Scientist: A tyrosine stands out at this site, on a helix of our target, a bacterial AraC family transcriptional regulator. We start from a minibinder of 89 residues.

The target sequence, possibly just one domain, is: MAKTDEVVSAKMIPVVQGIVDWIEAHIFDTLSVSAIAKKSGYSHWYFQRQFAMVTGCTLASYVSRRKMTIATIYLTQTQASIQSISQCLGYEGQAAFCRTFHRHFGMSPTRYRRDTPGKESNLQYPLRVGIEIEQERRSAAAAADRDQRMVFGVMTRRAPT

The starting binder is: SLLEEVDELEEELKKARANPGGDPEALEELVRRSRRAVKKLMRAILEAGVDSERGRYLKKKFNDLDEKAILVPLAAKQAERERERERER

Backbone model:
């Protein structure tokens, strides 16, 4: 996929950021790609294409990876049941959640909680579209960096056993 | 506020546990309200920061409410089955 193609419409950057913000506000709901695309005001296909070009991942993949990343927080940092986690993240049932989790991490949520807290190569942080200047971002965004580090930095630590 | 809502739900769940012969529809609604509050707590934990002082407090409230929302309706179901057995004897 031509994700680094500089044909991205500059007007789409704030639209995509607005949709990312909306997804984060509703991450605990059942989300469909069509419902999300509706919020953009653009056609389903056009918006999904622009999302992928701007962000480097598909809309569906972003949502799934975000939910799976949040699931690892609850698996390692709380005693929430797998049923509670799946329901809170908007899955129809625990089976669908467990299949998706296994696809992302190569193991069941129960096994993840027990065995392997640390080396997640498949984590997705909330995207900040259009503000990706690494040096300026780090110097000016101490509070935002602290929030991300507090939420996801703990996920990379081994859970106490 | 969310914490006031959580405290009220915990009190209602305690009362429902103490009176397991209560209205099943009222209990079902209480459980639905409790599950919605659990969702709000999960969100609040992320917003506060999982390792922050507020995040740790919210995790404690979350664990307590989530446990009650699961166990109280199970206890009511067990009590109902026991009453049915007694009537059949």

How do the two meet?

Colleague: The binder's second helix lies against that tyrosine, Tyr74, and the target's Phe28 and Cys88, while its third helix reaches the target's Thr78, Ala80 and Ser84. All structures here are computed, and each binding outcome is a judgment of a predicted interface, not a measurement. Every mutant is built on, and compared with, the best design so far, the template.

Scientist: What happens with Lys59→Arg/Asp66→Tyr? In the binder's third helix, Lys59 rests against the target's Thr78, and Asp66 hydrogen-bonds to its Ser84.

Colleague: The pair is predicted to impair binding, and the mutant has no reliable placement. Tyrosine may be too bulky to replace a small acidic group, but either substitution could be responsible.

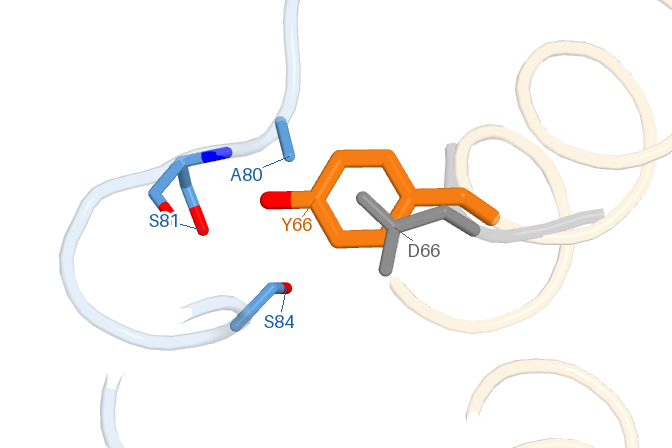
Asp66→Tyr is overlaid on the template's pose near Ala80, Ser81 and Ser84, with the old side chain gray, the new one orange and target residues blue. Throughout, dashed lines are the polar contacts of just the one model drawn; a bond that most other predictions lack is treated as absent in the text.

Scientist: And Asp66→Thr alone, at that same contact with Ser84?

Colleague: It underperforms in silico, and the docking is uncertain. Threonine is small and can hydrogen-bond, so aspartate's charge or geometry probably matters.

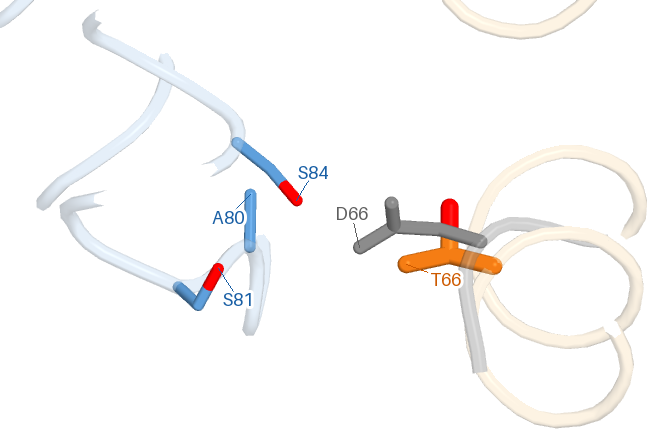
Asp66→Thr is overlaid on the template's pose beside the target's Ala80, Ser81 and Ser84.

Scientist: Consider Met42→Ala/Ser52→Val. Met42, in the second helix, nestles against the target's Phe28, Tyr74 and Cys88, and its backbone hydrogen-bonds to Tyr74. Ser52, in a loop, makes no lasting contact.

Colleague: Together they are expected to hurt, and no dependable complex emerges. Alanine would leave much of methionine's space empty, although the loop substitution may also contribute.

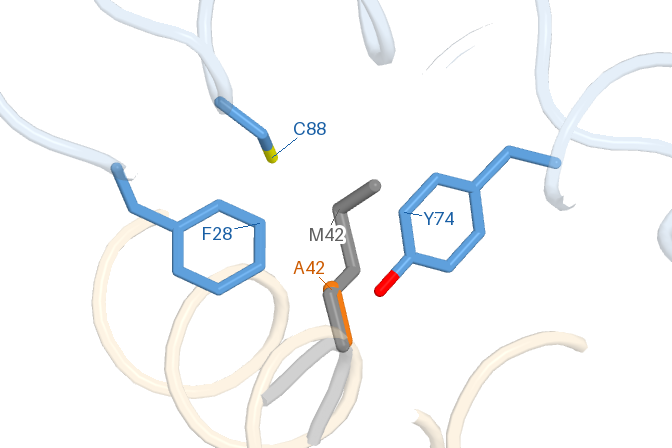
Met42→Ala is overlaid on the template's pose among the target's Phe28, Tyr74 and Cys88.

Scientist: How about Arg43→Asn/Val50→His? Arg43, in the second helix, leans on the target's Phe28, and the loop residue Val50 on its Gln77.

Colleague: This mutant underperforms in silico, with its position on the target in doubt. Asparagine lacks arginine's reach, and histidine is larger and more polar than valine, so either could disturb the fit.

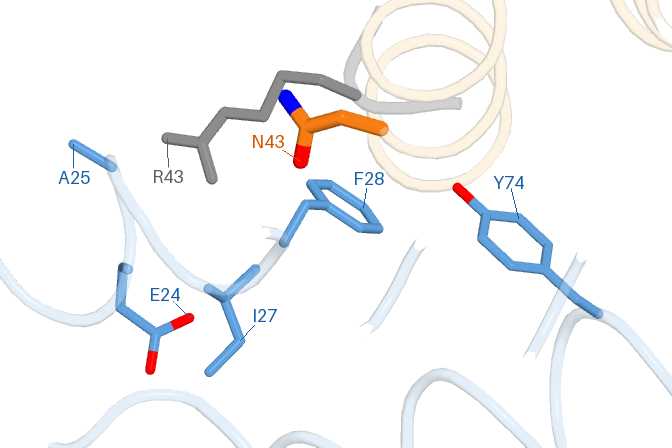
Arg43→Asn is shown with the target's Glu24, Ala25, Ile27, Phe28 and Tyr74.

Scientist: Leu71, in the binder's third helix, has no persistent contact with the target. What does Leu71→Lys do?

Colleague: It is predicted to improve binding, and this mutant becomes the template. The lysine makes no lasting contact either, so the interface doesn't explain the gain. Perhaps a charged side chain suits this part of the binder better.

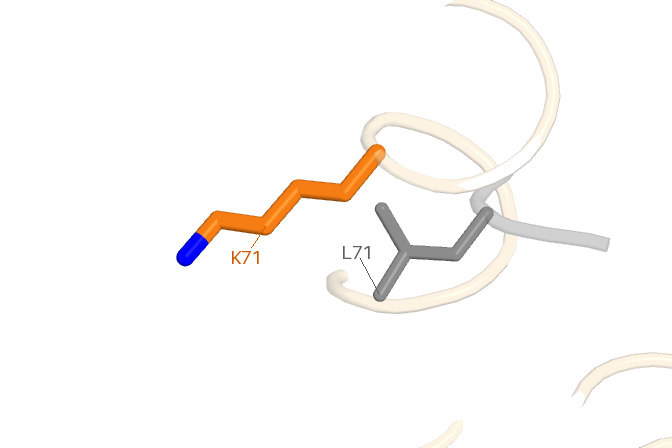
Leu71→Lys is shown with no target residue close enough to draw.

Scientist: What about Glu47→Leu, in the second helix? Glu47 also lacks a consistent partner on the target.

Colleague: Predicted binding is essentially unchanged, so the template stays. Leucine finds no regular partner either, which may be why the position tolerates it.

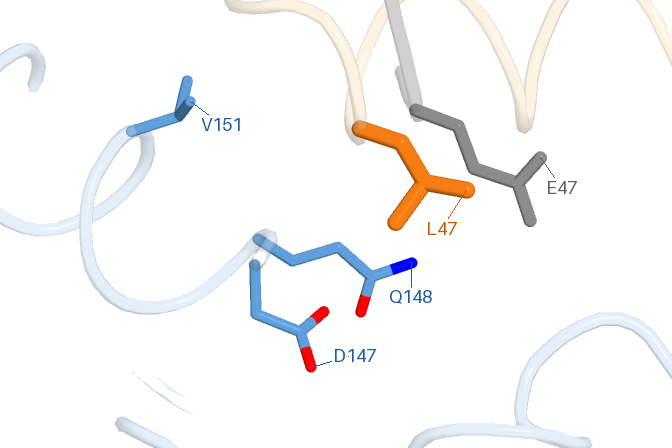
Glu47→Leu is shown with the target's Asp147, Gln148 and Val151.

Scientist: Take Arg35→Ile/Arg43→Trp, both in the second helix. In this template, Arg35 hydrogen-bonds to the target's Gln87, and Arg43 still lies against Phe28.

Colleague: That combination is expected to hurt badly, and the binder cannot be placed with any certainty. Isoleucine's side chain cannot hydrogen-bond, and a rigid tryptophan may crowd Phe28. Their effects can't be separated.

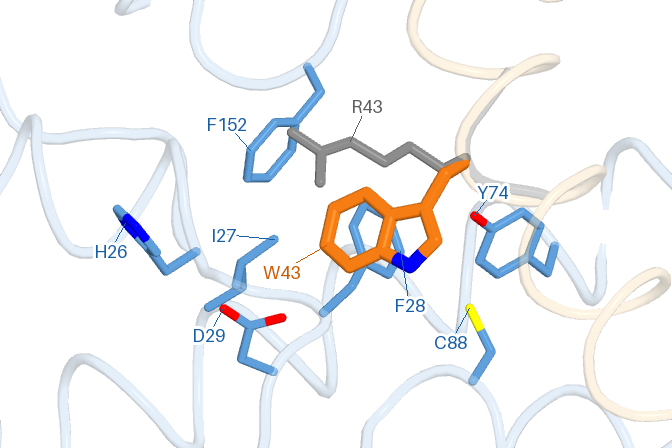
Arg43→Trp is overlaid on the template's pose near target residues including Phe28, Asp29, Tyr74 and Cys88.

Scientist: And Phe62→Leu/Asn63→Asp, in the third helix? Phe62 now sits against the target's Ala80, while Asn63 only grazes Gln79.

Colleague: The mutant outperforms the template in silico and replaces it. Leu62 settles against the target's Thr78, and Asp63 lies along Gln79 and hydrogen-bonds to its backbone. Leucine may fit this loop better, and a carboxylate is a good acceptor for a backbone NH, but neither substitution can take the credit alone.

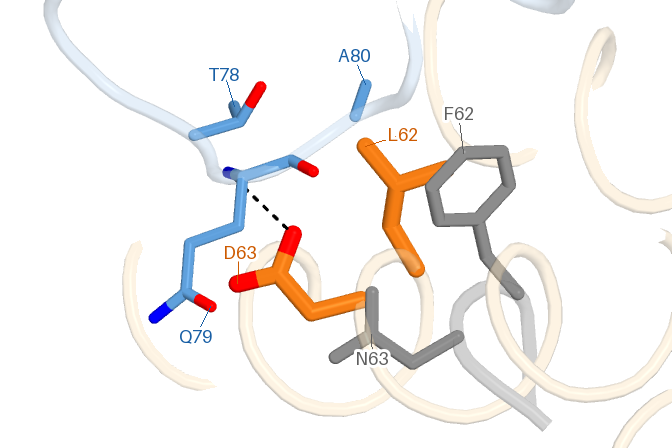
Phe62→Leu/Asn63→Asp is shown beside the target's Thr78, Gln79 and Ala80.

Scientist: What follows from Leu62→Ser, where the leucine meets Thr78?

Colleague: Serine is predicted to impair binding. It keeps no stable contact with the target, presumably because it is too short and polar to cover the threonine as leucine does.

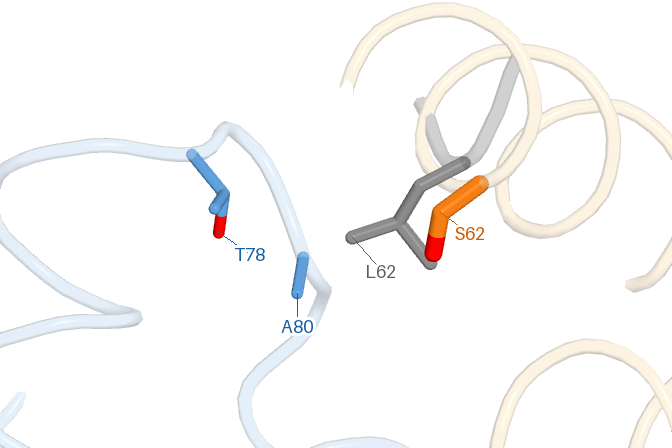
Leu62→Ser is shown with the target's Thr78 and Ala80.

Scientist: How does Asp66→Tyr fare by itself? Asp66 now hydrogen-bonds to the target's Ser84 and to both the side chain and backbone of Ser81.

Colleague: It underperforms by a wide margin in silico, leaving no trustworthy arrangement of the two proteins. A large ring probably cannot reproduce the compact network a carboxylate forms with those serines. On this template, the tyrosine alone is enough to cause the loss.

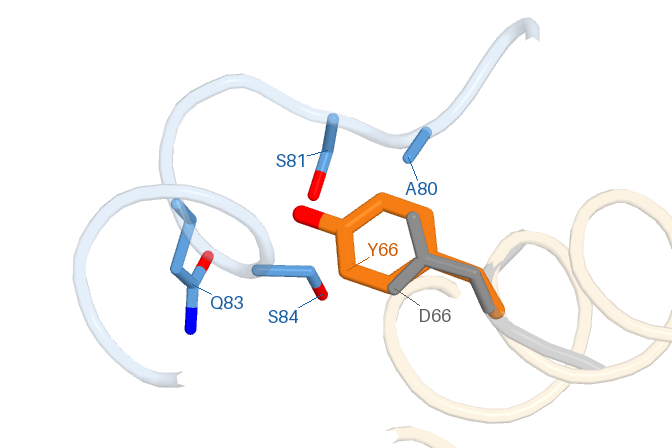
Asp66→Tyr is overlaid on the template's pose near the target's Ala80, Ser81, Gln83 and Ser84.

Scientist: What about Lys59→His? Lys59 currently lies across the target's Gln77 and Thr78, with a hydrogen bond to Gln77.

Colleague: Histidine is expected to hurt. It still touches Thr78 but loses Gln77, hydrogen bond included. The length and flexible shape of lysine seem suited to spanning both.

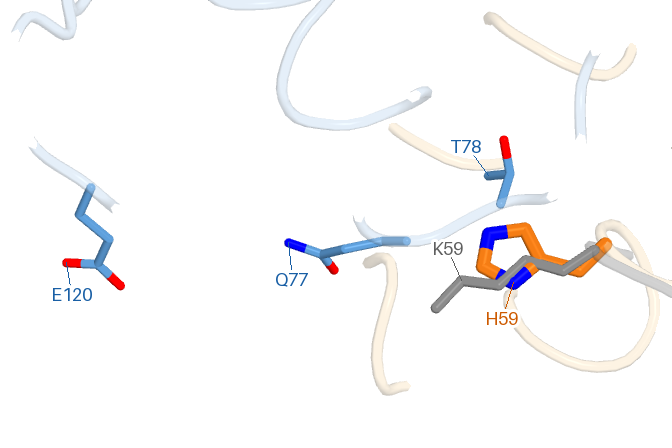
Lys59→His is shown with the target's Gln77, Thr78 and Glu120.

Scientist: Consider Met42→Glu. In this template, Met42 fits against the target's Tyr74, Ile85 and Cys88, and retains its backbone hydrogen bond to Tyr74.

Colleague: The substitution is predicted to impair binding. The binder shifts to a different pose, in which Glu42 contacts the target's Arg128 and Ile131 and forms a salt bridge with the arginine. A charge is probably unwelcome in the original hydrophobic patch, and the salt bridge does not appear to compensate.

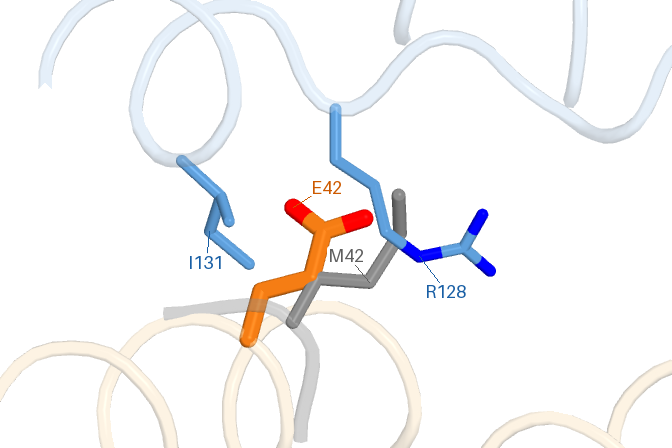
Met42→Glu is shown near the target's Arg128 and Ile131, with the old binder laid onto the new pose.

Scientist: And Met42→Ser, at that same patch of Tyr74, Ile85 and Cys88?

Colleague: This mutant severely underperforms in silico. Again the pose changes, and Ser42 merely brushes Arg128 and Ile131. Serine is uncharged, which suggests that losing methionine's hydrophobic bulk is itself costly.

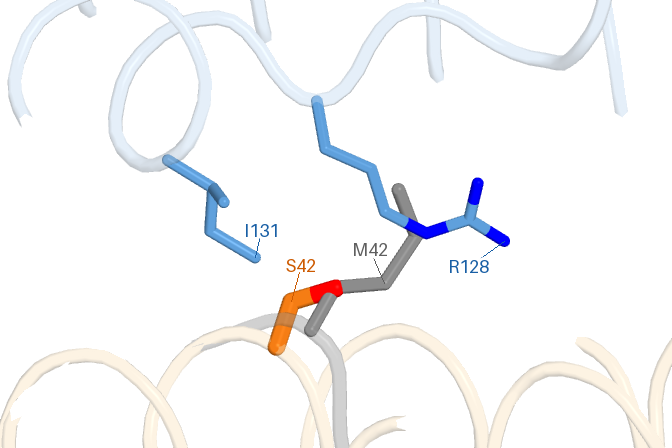
Met42→Ser is shown near the target's Arg128 and Ile131, with the old binder laid onto the new pose.

Scientist: What of Met42→Ala/Leu62→Val, which shortens both the side chain in that patch and the one against Thr78?

Colleague: It is expected to hurt a great deal. Ala42 keeps its contact and backbone hydrogen bond with Tyr74 but loses Ile85 and Cys88. Val62 leaves Thr78 and only skims Ala80. Being nonpolar apparently isn't enough without reach, though each substitution's share of the loss is unknown.

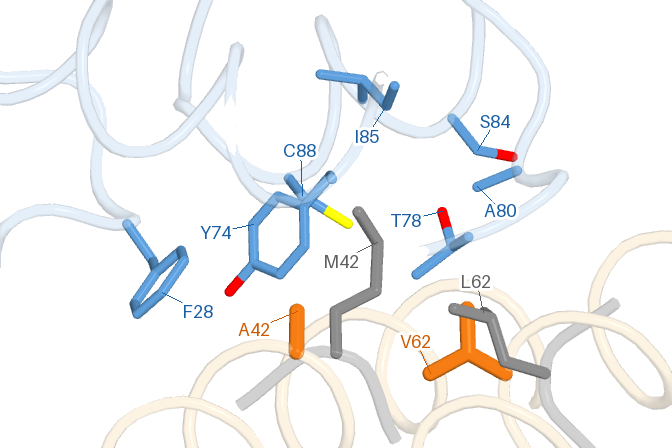
Met42→Ala/Leu62→Val is shown with the target's Phe28, Tyr74, Thr78, Ala80, Ser84, Ile85 and Cys88.

Scientist: How does Asp66→Ser do, given the aspartate's hydrogen bonds to Ser81 and Ser84?

Colleague: It is predicted to impair binding sharply. Ser66 has only slight contact with Ser84, and the hydrogen bonds are gone. With threonine and tyrosine also falling short, it seems a hydroxyl cannot stand in for this carboxylate, whatever the size of the side chain.

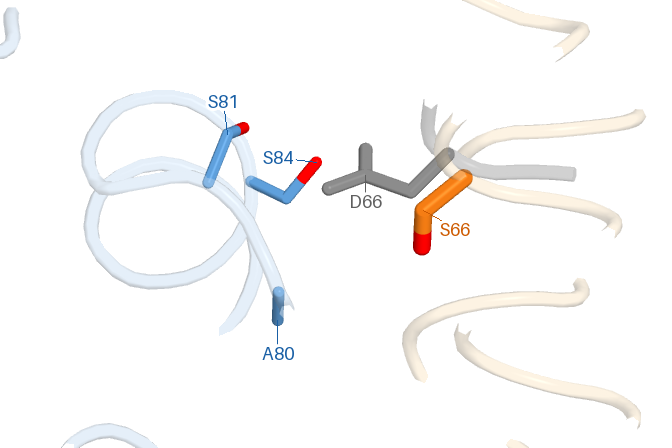
Asp66→Ser is shown beside the target's Ala80, Ser81 and Ser84.

Scientist: And Val38→Leu, in the second helix? Val38 only just reaches the target's Ser84.

Colleague: Leucine is expected to help, and it joins the template. It lightly touches both Ser84 and Cys88, while the binder's Arg35 now rests against Gln87. The longer side chain may fill out the edge of the patch around Met42, though such faint contacts are only a partial explanation.

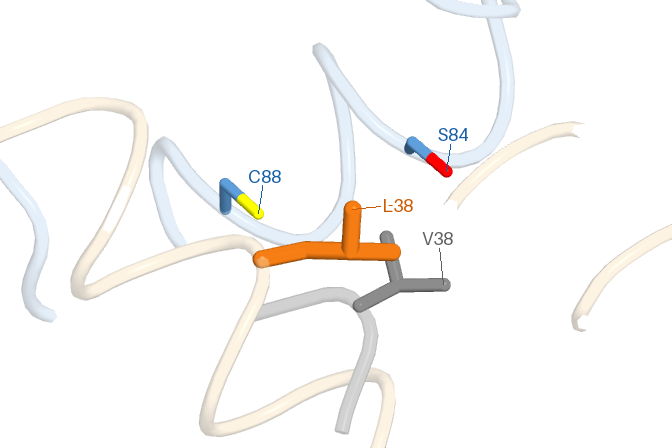
Val38→Leu is shown with the target's Ser84 and Cys88.

Scientist: Which design comes out best overall?

Colleague: That one, carrying Val38→Leu/Phe62→Leu/Asn63→Asp/Leu71→Lys. It far outperforms the starting binder in silico, and its interface is predicted with confidence.

Its sequence is: SLLEEVDELEEELKKARANPGGDPEALEELVRRSRRALKKLMRAILEAGVDSERGRYLKKKLDDLDEKAIKVPLAAKQAERERERERER

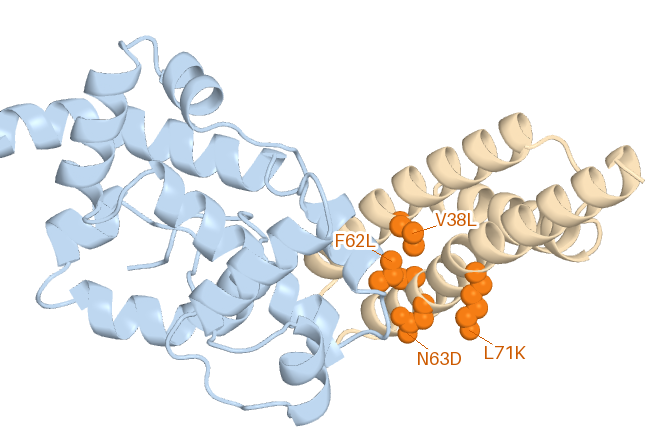
The whole final complex shows the target in pale blue and the binder in pale orange, with side chains that differ from the start as orange spheres.

Scientist: So what does this target want from a binder?

Colleague: The predictions favor a hydrophobic center with precise polar contacts beside it. The binder's Met42 supplies a long nonpolar side chain against the target's Phe28, Tyr74, Ile85 and Cys88, with Leu38 at the edge. Leu46 extends that surface to the target's Ile70 and Ile73, though it is never varied.

Along the binder's third helix, they favor aspartate at 66 for the target's Ser81 and Ser84, a flexible lysine at 59 for Gln77 and Thr78, and leucine at 62 for Thr78, paired with aspartate at 63 for the Gln79 backbone. Lysine beats leucine at 71, without touching the target.

At the rim, the binder's Arg35 meets Gln87, Lys39 and Arg43 meet Phe28, and Val50 meets Ile73 and Gln77. The case for keeping these is less direct, since none is changed alone.

The predictions argue against a small or acidic residue at 42, a short one at 62, histidine at 59, and trading the carboxylate at 66 for a hydroxyl.